Biochemist: The target is endoribonuclease YbeY from Methylibium petroleiphilum: MKRPARPVLKLSLQFADASHRAQLPRHKVLRWIRAALDVPAEITVRIVGTDEGRALNRDYRQKDYATNVLTFDYEAEPVVVADLILCAPVVEREARDEGRSLEAHYAHLLVHGTLHAQGHDHEIEAEAQAMEARETEVLRALGYADPYA

The starting design is a 66-residue minibinder: MKSYTKKELVKEFFKYIRRNFFSEDDSDENEKRVNFAQSEFVKLLEKEEKEEELAKELEKLFKKLQ

Where do they meet?

Structural biologist: Every structure and outcome here is computed, and none has been measured. The binder's first helix lies against the target's L56, D59, Y60, F72 and Y74, and extends R18 toward the target's acidic E42 and D83. A binder loop follows the target strand around K10 to S12. The second helix runs from the target's Q14 and F15, past R46, to the helix bearing E52 and R58.

Biochemist: How does K6N, in the binder's first helix, alter recognition of the target?

Structural biologist: Predicted recognition worsens sharply. The lysine rests against the target's D59. Asparagine keeps that contact and adds a hydrogen bond, but is shorter and neutral. Losing a positive charge beside an aspartate may be the cost.

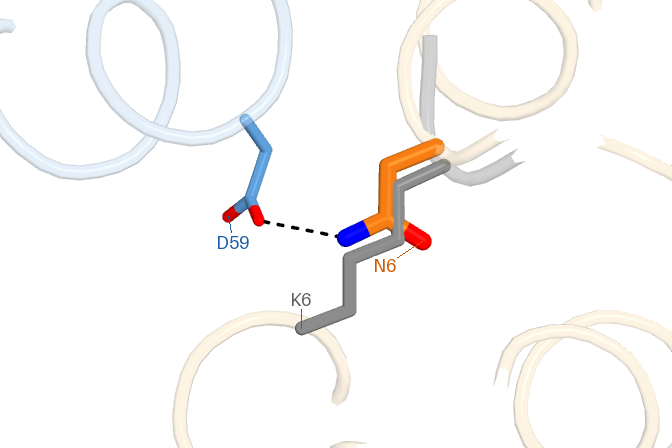
K6N beside the target's D59, with the old side chain gray, the new one orange and target residues blue. In every panel, a dashed line is a polar contact in that particular model; the text follows the consensus of the predictions, so the two can differ.

Biochemist: Is the variant with K7M and D26H a stronger binder?

Structural biologist: No, it's predicted to be much weaker. Methionine loses the binder's backbone hydrogen bond to the target's D59 and its packing on Y60. In the loop, histidine touches the target's Q14 but gives up the salt bridge to R26. Either swap could be responsible.

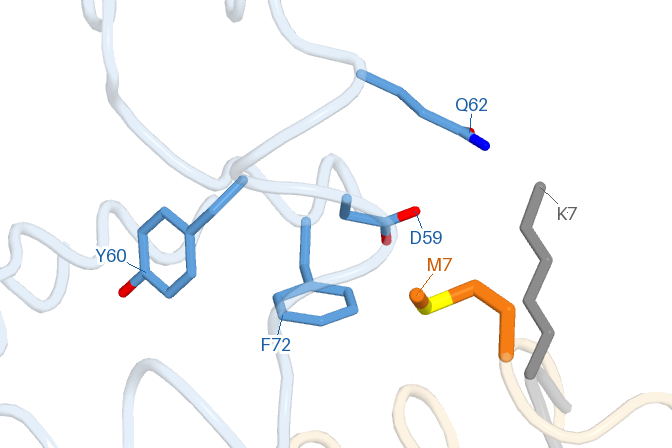
K7M with the target's D59, Y60, Q62 and F72.

Biochemist: Do K11R and V42L confer improved recognition?

Structural biologist: No, modelled recognition is far worse. Originally, binder K11 hydrogen-bonds to the target's D73 backbone and lies on Y74, while V42 in the second helix meets the target's E52. The variant can't be placed reliably, so its contacts offer no explanation.

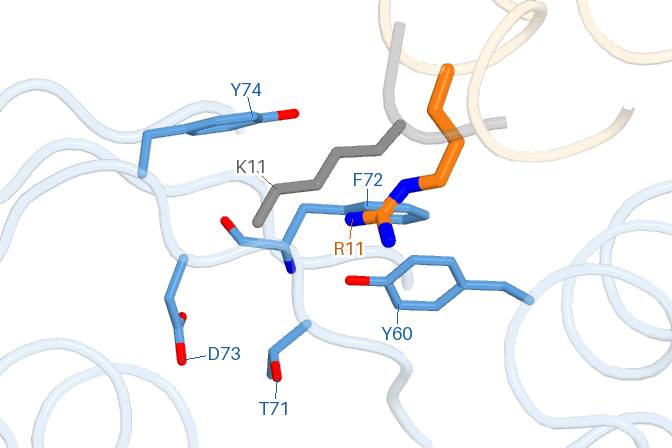
K11R, laid onto the earlier design's pose, near the target's F72, D73 and Y74.

Biochemist: Is binding preserved, improved or reduced following N35H and E46R in the second helix?

Structural biologist: Greatly reduced, the prediction says. Histidine still touches the target's A16 but lacks asparagine's hydrogen bonds to the F15 backbone and R46. Reversing the charge at binder position 46 also removes the salt bridge to the target's R58. Both losses plausibly matter.

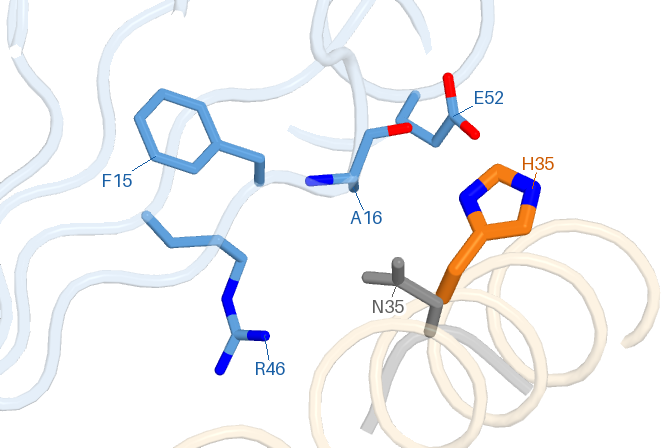
N35H with the target's F15, A16, R46 and E52.

Biochemist: Does pairing K11R with S23R lose or gain affinity relative to the current lead?

Structural biologist: It loses predicted affinity. Binder R11 keeps the lysine's contacts with the target's D73 and Y74, and loop residue 23 keeps its backbone hydrogen bond to the target's S12. The contacts don't explain the drop, though they show that K11R needn't abolish the pose.

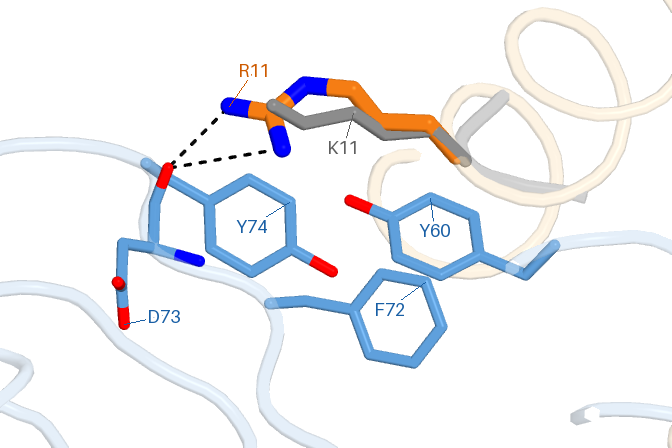
K11R with the target's Y60, F72, D73 and Y74.

Biochemist: If the binder carried S23L and E24R, would binding get stronger?

Structural biologist: No, it would be expected to weaken greatly. Leucine retains the backbone bond to the target's S12. Arginine, however, puts a positive charge beside the target's K10 and loses the glutamate's backbone hydrogen bond with the target's R26. Repulsion is a reasonable suspect, though this trial doesn't isolate it.

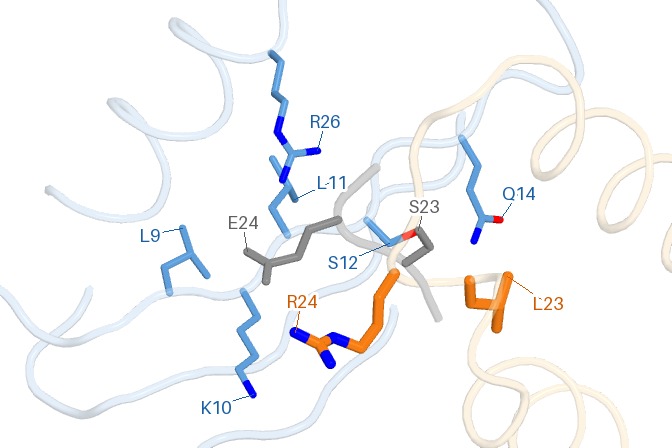
E24R and S23L with the target's K10, S12 and R26.

Biochemist: How does F22N change the way the binder recognises the target?

Structural biologist: Computed recognition becomes far worse. The loop's phenylalanine lies across the target's K10, L11, S12 and E42, and with asparagine no dependable pose emerges. I infer that the broad ring anchors the loop in a way a small polar group cannot.

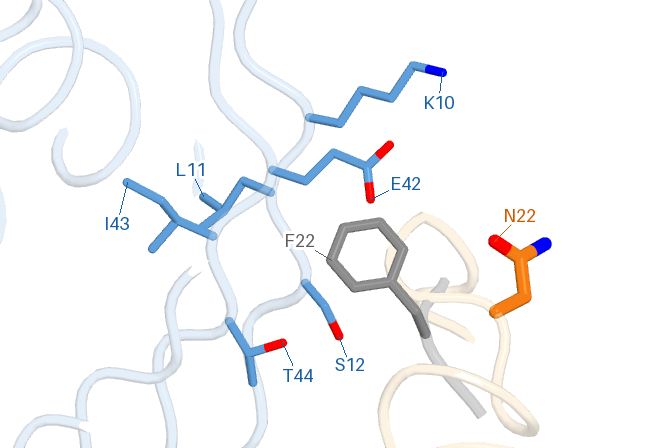
F22N, laid onto the earlier design's pose, near the target's K10, L11, S12 and E42.

Biochemist: Is the K15R variant a stronger binder?

Structural biologist: No, it's modelled as weaker. Both side chains lie against the target's Y74 from the first helix, and both are positive, so the contacts give no clear reason.

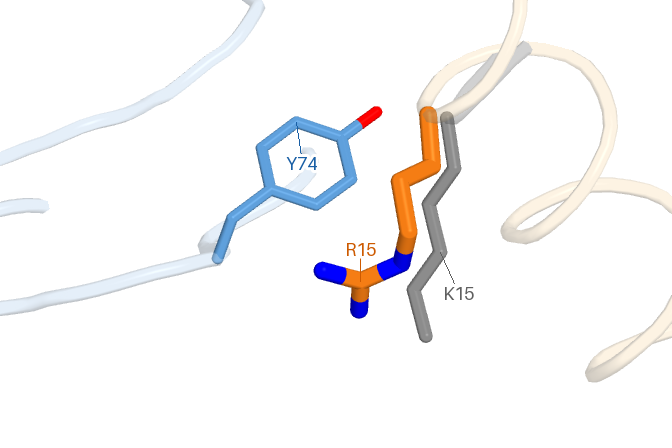
K15R beside the target's Y74.

Biochemist: Does F41H confer improved recognition?

Structural biologist: No, predicted recognition is essentially unaffected. Either ring, on the second helix, only grazes the target's L56, so there is probably little to lose. The starting design remains the current lead.

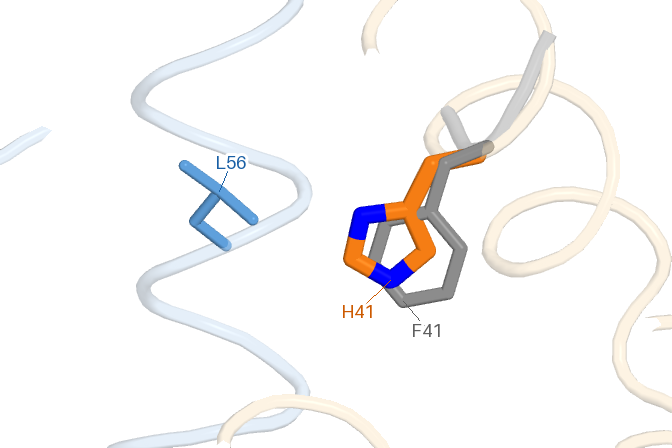
F41H beside the target's L56.

Biochemist: Following E31L and L45Y, is binding preserved, improved or reduced?

Structural biologist: Reduced, in the model. Leucine touches the target's Q14, but its side chain can't replace the glutamate's hydrogen bond to the F15 backbone or salt bridge to R21. Tyrosine stays on the target's A55 and hydrogen-bonds to D59, while binder K6, K7 and V10 lose contacts with that aspartate. Either disturbance could contribute.

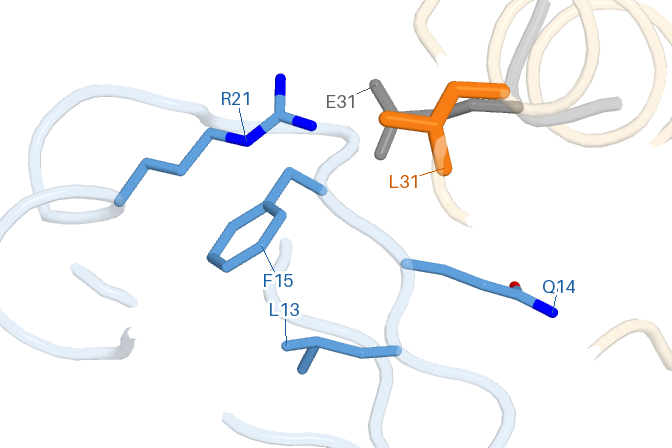
E31L with the target's L13, Q14, F15 and R21.

Biochemist: Does K6R lose or gain affinity against the current lead?

Structural biologist: It gains predicted affinity and becomes the current lead. Where lysine merely rests on the target's D59, arginine forms a salt bridge. Together with K6N, this suggests the position favors a long, positive side chain that can pair with the carboxylate.

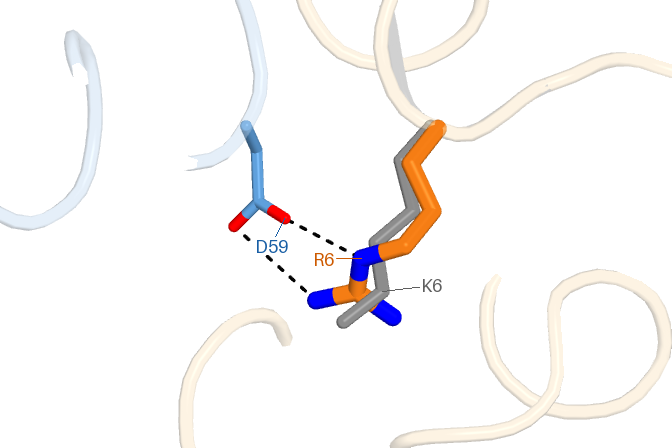
K6R beside the target's D59.

Biochemist: If that lead also carried V10L, would binding get stronger?

Structural biologist: No, it would be expected to weaken. Leucine meets the same target residues as valine: D59, Y60 and F72. But binder K11 loses its bond to the target's D73, and binder L45 leaves the target's D59. Perhaps the extra bulk nudges the helices out of place.

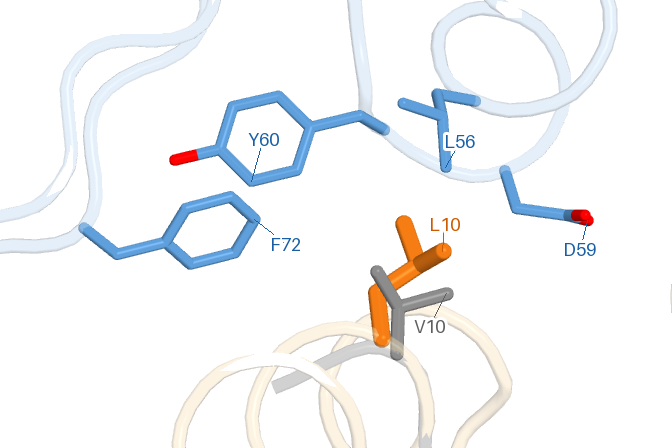
V10L with the target's L56, D59, Y60 and F72.

Biochemist: How do R18Q and E24M alter recognition?

Structural biologist: Predicted recognition worsens. Binder R18 forms salt bridges with the target's E42 and D83 and hydrogen bonds to T44 and the A82 backbone. Glutamine keeps only the packing on the target's Y74 and V81. Methionine preserves the glutamate's contacts with the target's K10 and R26, so I suspect the lost arginine network, though the swaps aren't separated.

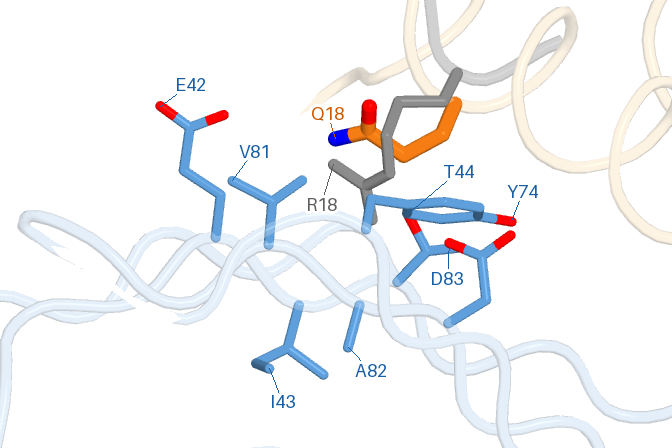
R18Q with the target's E42, T44, Y74, V81, A82 and D83.

Biochemist: Is the K7I variant a stronger binder?

Structural biologist: No, it's computed to be much weaker. Isoleucine still touches the target's Y60, but binder K11 loses the target's D73 and Y74, and binder F14 loses the target's I85. Since the trial containing K7M also fares badly, this position may need lysine's charge or polar tip.

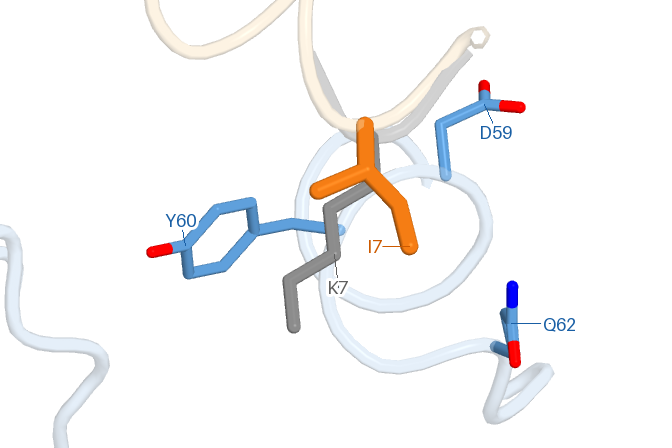
K7I with the target's D59, Y60 and Q62.

Biochemist: Do V34I and Q38F confer improved recognition?

Structural biologist: Yes, predicted recognition improves, and both second-helix swaps join K6R in the current lead. Valine only brushes the target's Q14 in the previous lead, whereas isoleucine packs against it. Phenylalanine takes glutamine's place on the target's R46 and E52. Larger nonpolar groups may cover these long side chains better, but neither swap can be credited alone. The gain comes despite binder K11 losing the target's D73 and Y74.

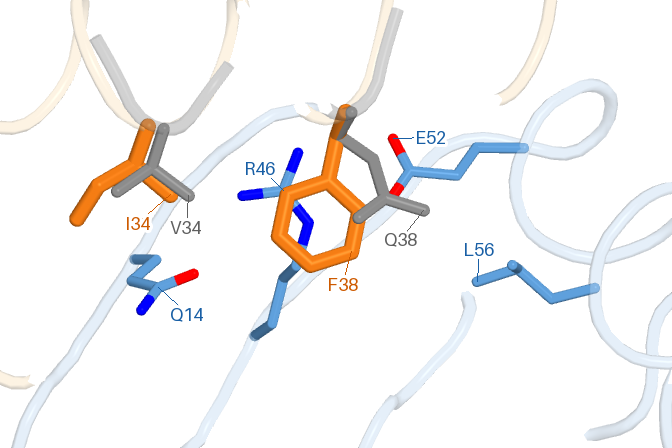
Q38F and V34I with the target's Q14, R46, E52 and L56.

Biochemist: Is binding preserved, improved or reduced following R6N and E24Y?

Structural biologist: Greatly reduced, by prediction. Asparagine trades the salt bridge with the target's D59 for a hydrogen bond. Tyrosine stays on the target's K10, but loses the salt bridge to R26 and the bond to the L11 backbone that glutamate makes in this lead. Asparagine is costly by itself in the first trial, so tyrosine's share is uncertain.

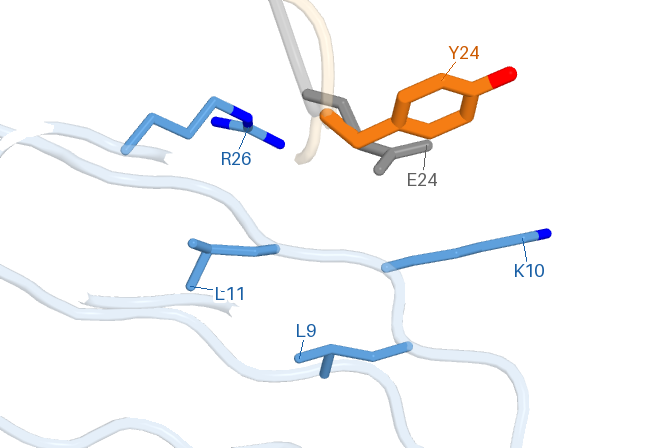
E24Y with the target's L9, K10, L11 and R26.

Biochemist: Does the variant with D25A and E31Q lose or gain affinity?

Structural biologist: Neither, as modelled, so the current lead stays. Loop position 25 has no lasting target contact with either residue. Glutamine gives up the salt bridge to the target's R21 but hydrogen-bonds to the backbones of L13 and F15. Set beside E31L, that hints that hydrogen bonding matters more here than charge, although both trials include another swap.

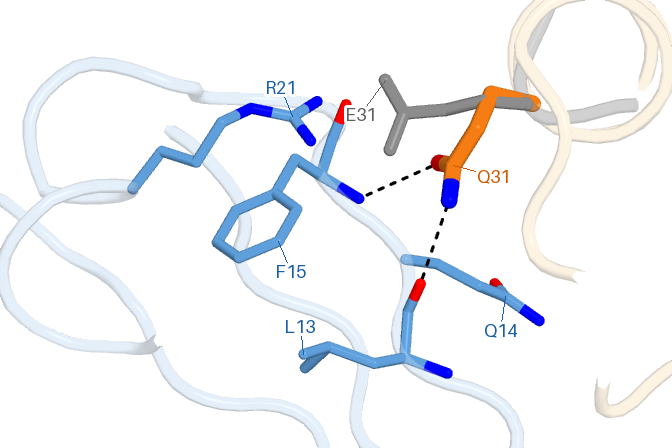
E31Q with the target's L13, Q14, F15 and R21.

Biochemist: Which design comes out best overall?

Structural biologist: The one carrying K6R, V34I and Q38F. It is predicted to bind far better than the start, with a confidently modelled interface: MKSYTRKELVKEFFKYIRRNFFSEDDSDENEKRINFAFSEFVKLLEKEEKEEELAKELEKLFKKLQ

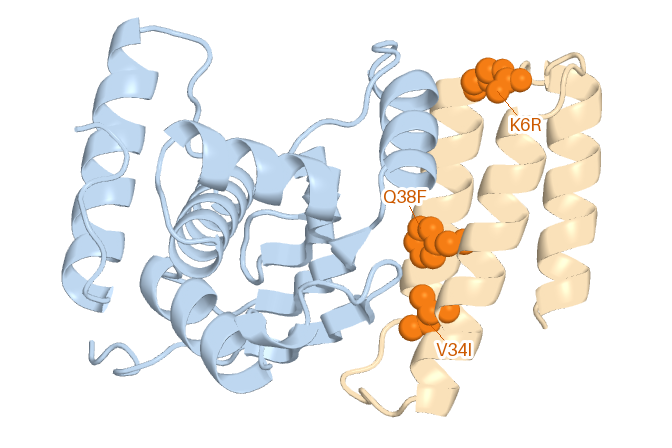
The final complex, with the target pale blue, the binder pale orange and side chains that differ from the start as orange spheres.

Biochemist: So what does this target want from a binder?

Structural biologist: On the first helix, the predictions favor positive side chains: R6 paired with the target's D59, K7 beside its Y60, and R18 bridging its E42 and D83. Between them, the binder's compact V10 and aromatic F14 cover the target's patch around L56, Y60 and F72.

In the loop, they favor the F22 ring over the target's strand and an acidic E24 near its K10 and R26. On the second helix, they favor nonpolar I34 and F38 together, against the target's Q14, R46 and E52. They also support keeping hydrogen-bonding side chains at binder positions 31 and 35 for the target's F15 backbone, and binder E46 for the target's R58, though that evidence comes from paired swaps.

Binder positions 25 and 41 look tolerant of the swaps tried. The predictions argue against asparagine at 6 or 22, hydrophobic replacements at 7, leucine at 10 and, less directly, positive charge at 24. Even lysine to arginine needs a suitable partner, it seems: it is favored at 6, beside an aspartate, and disfavored at 15, beside a tyrosine.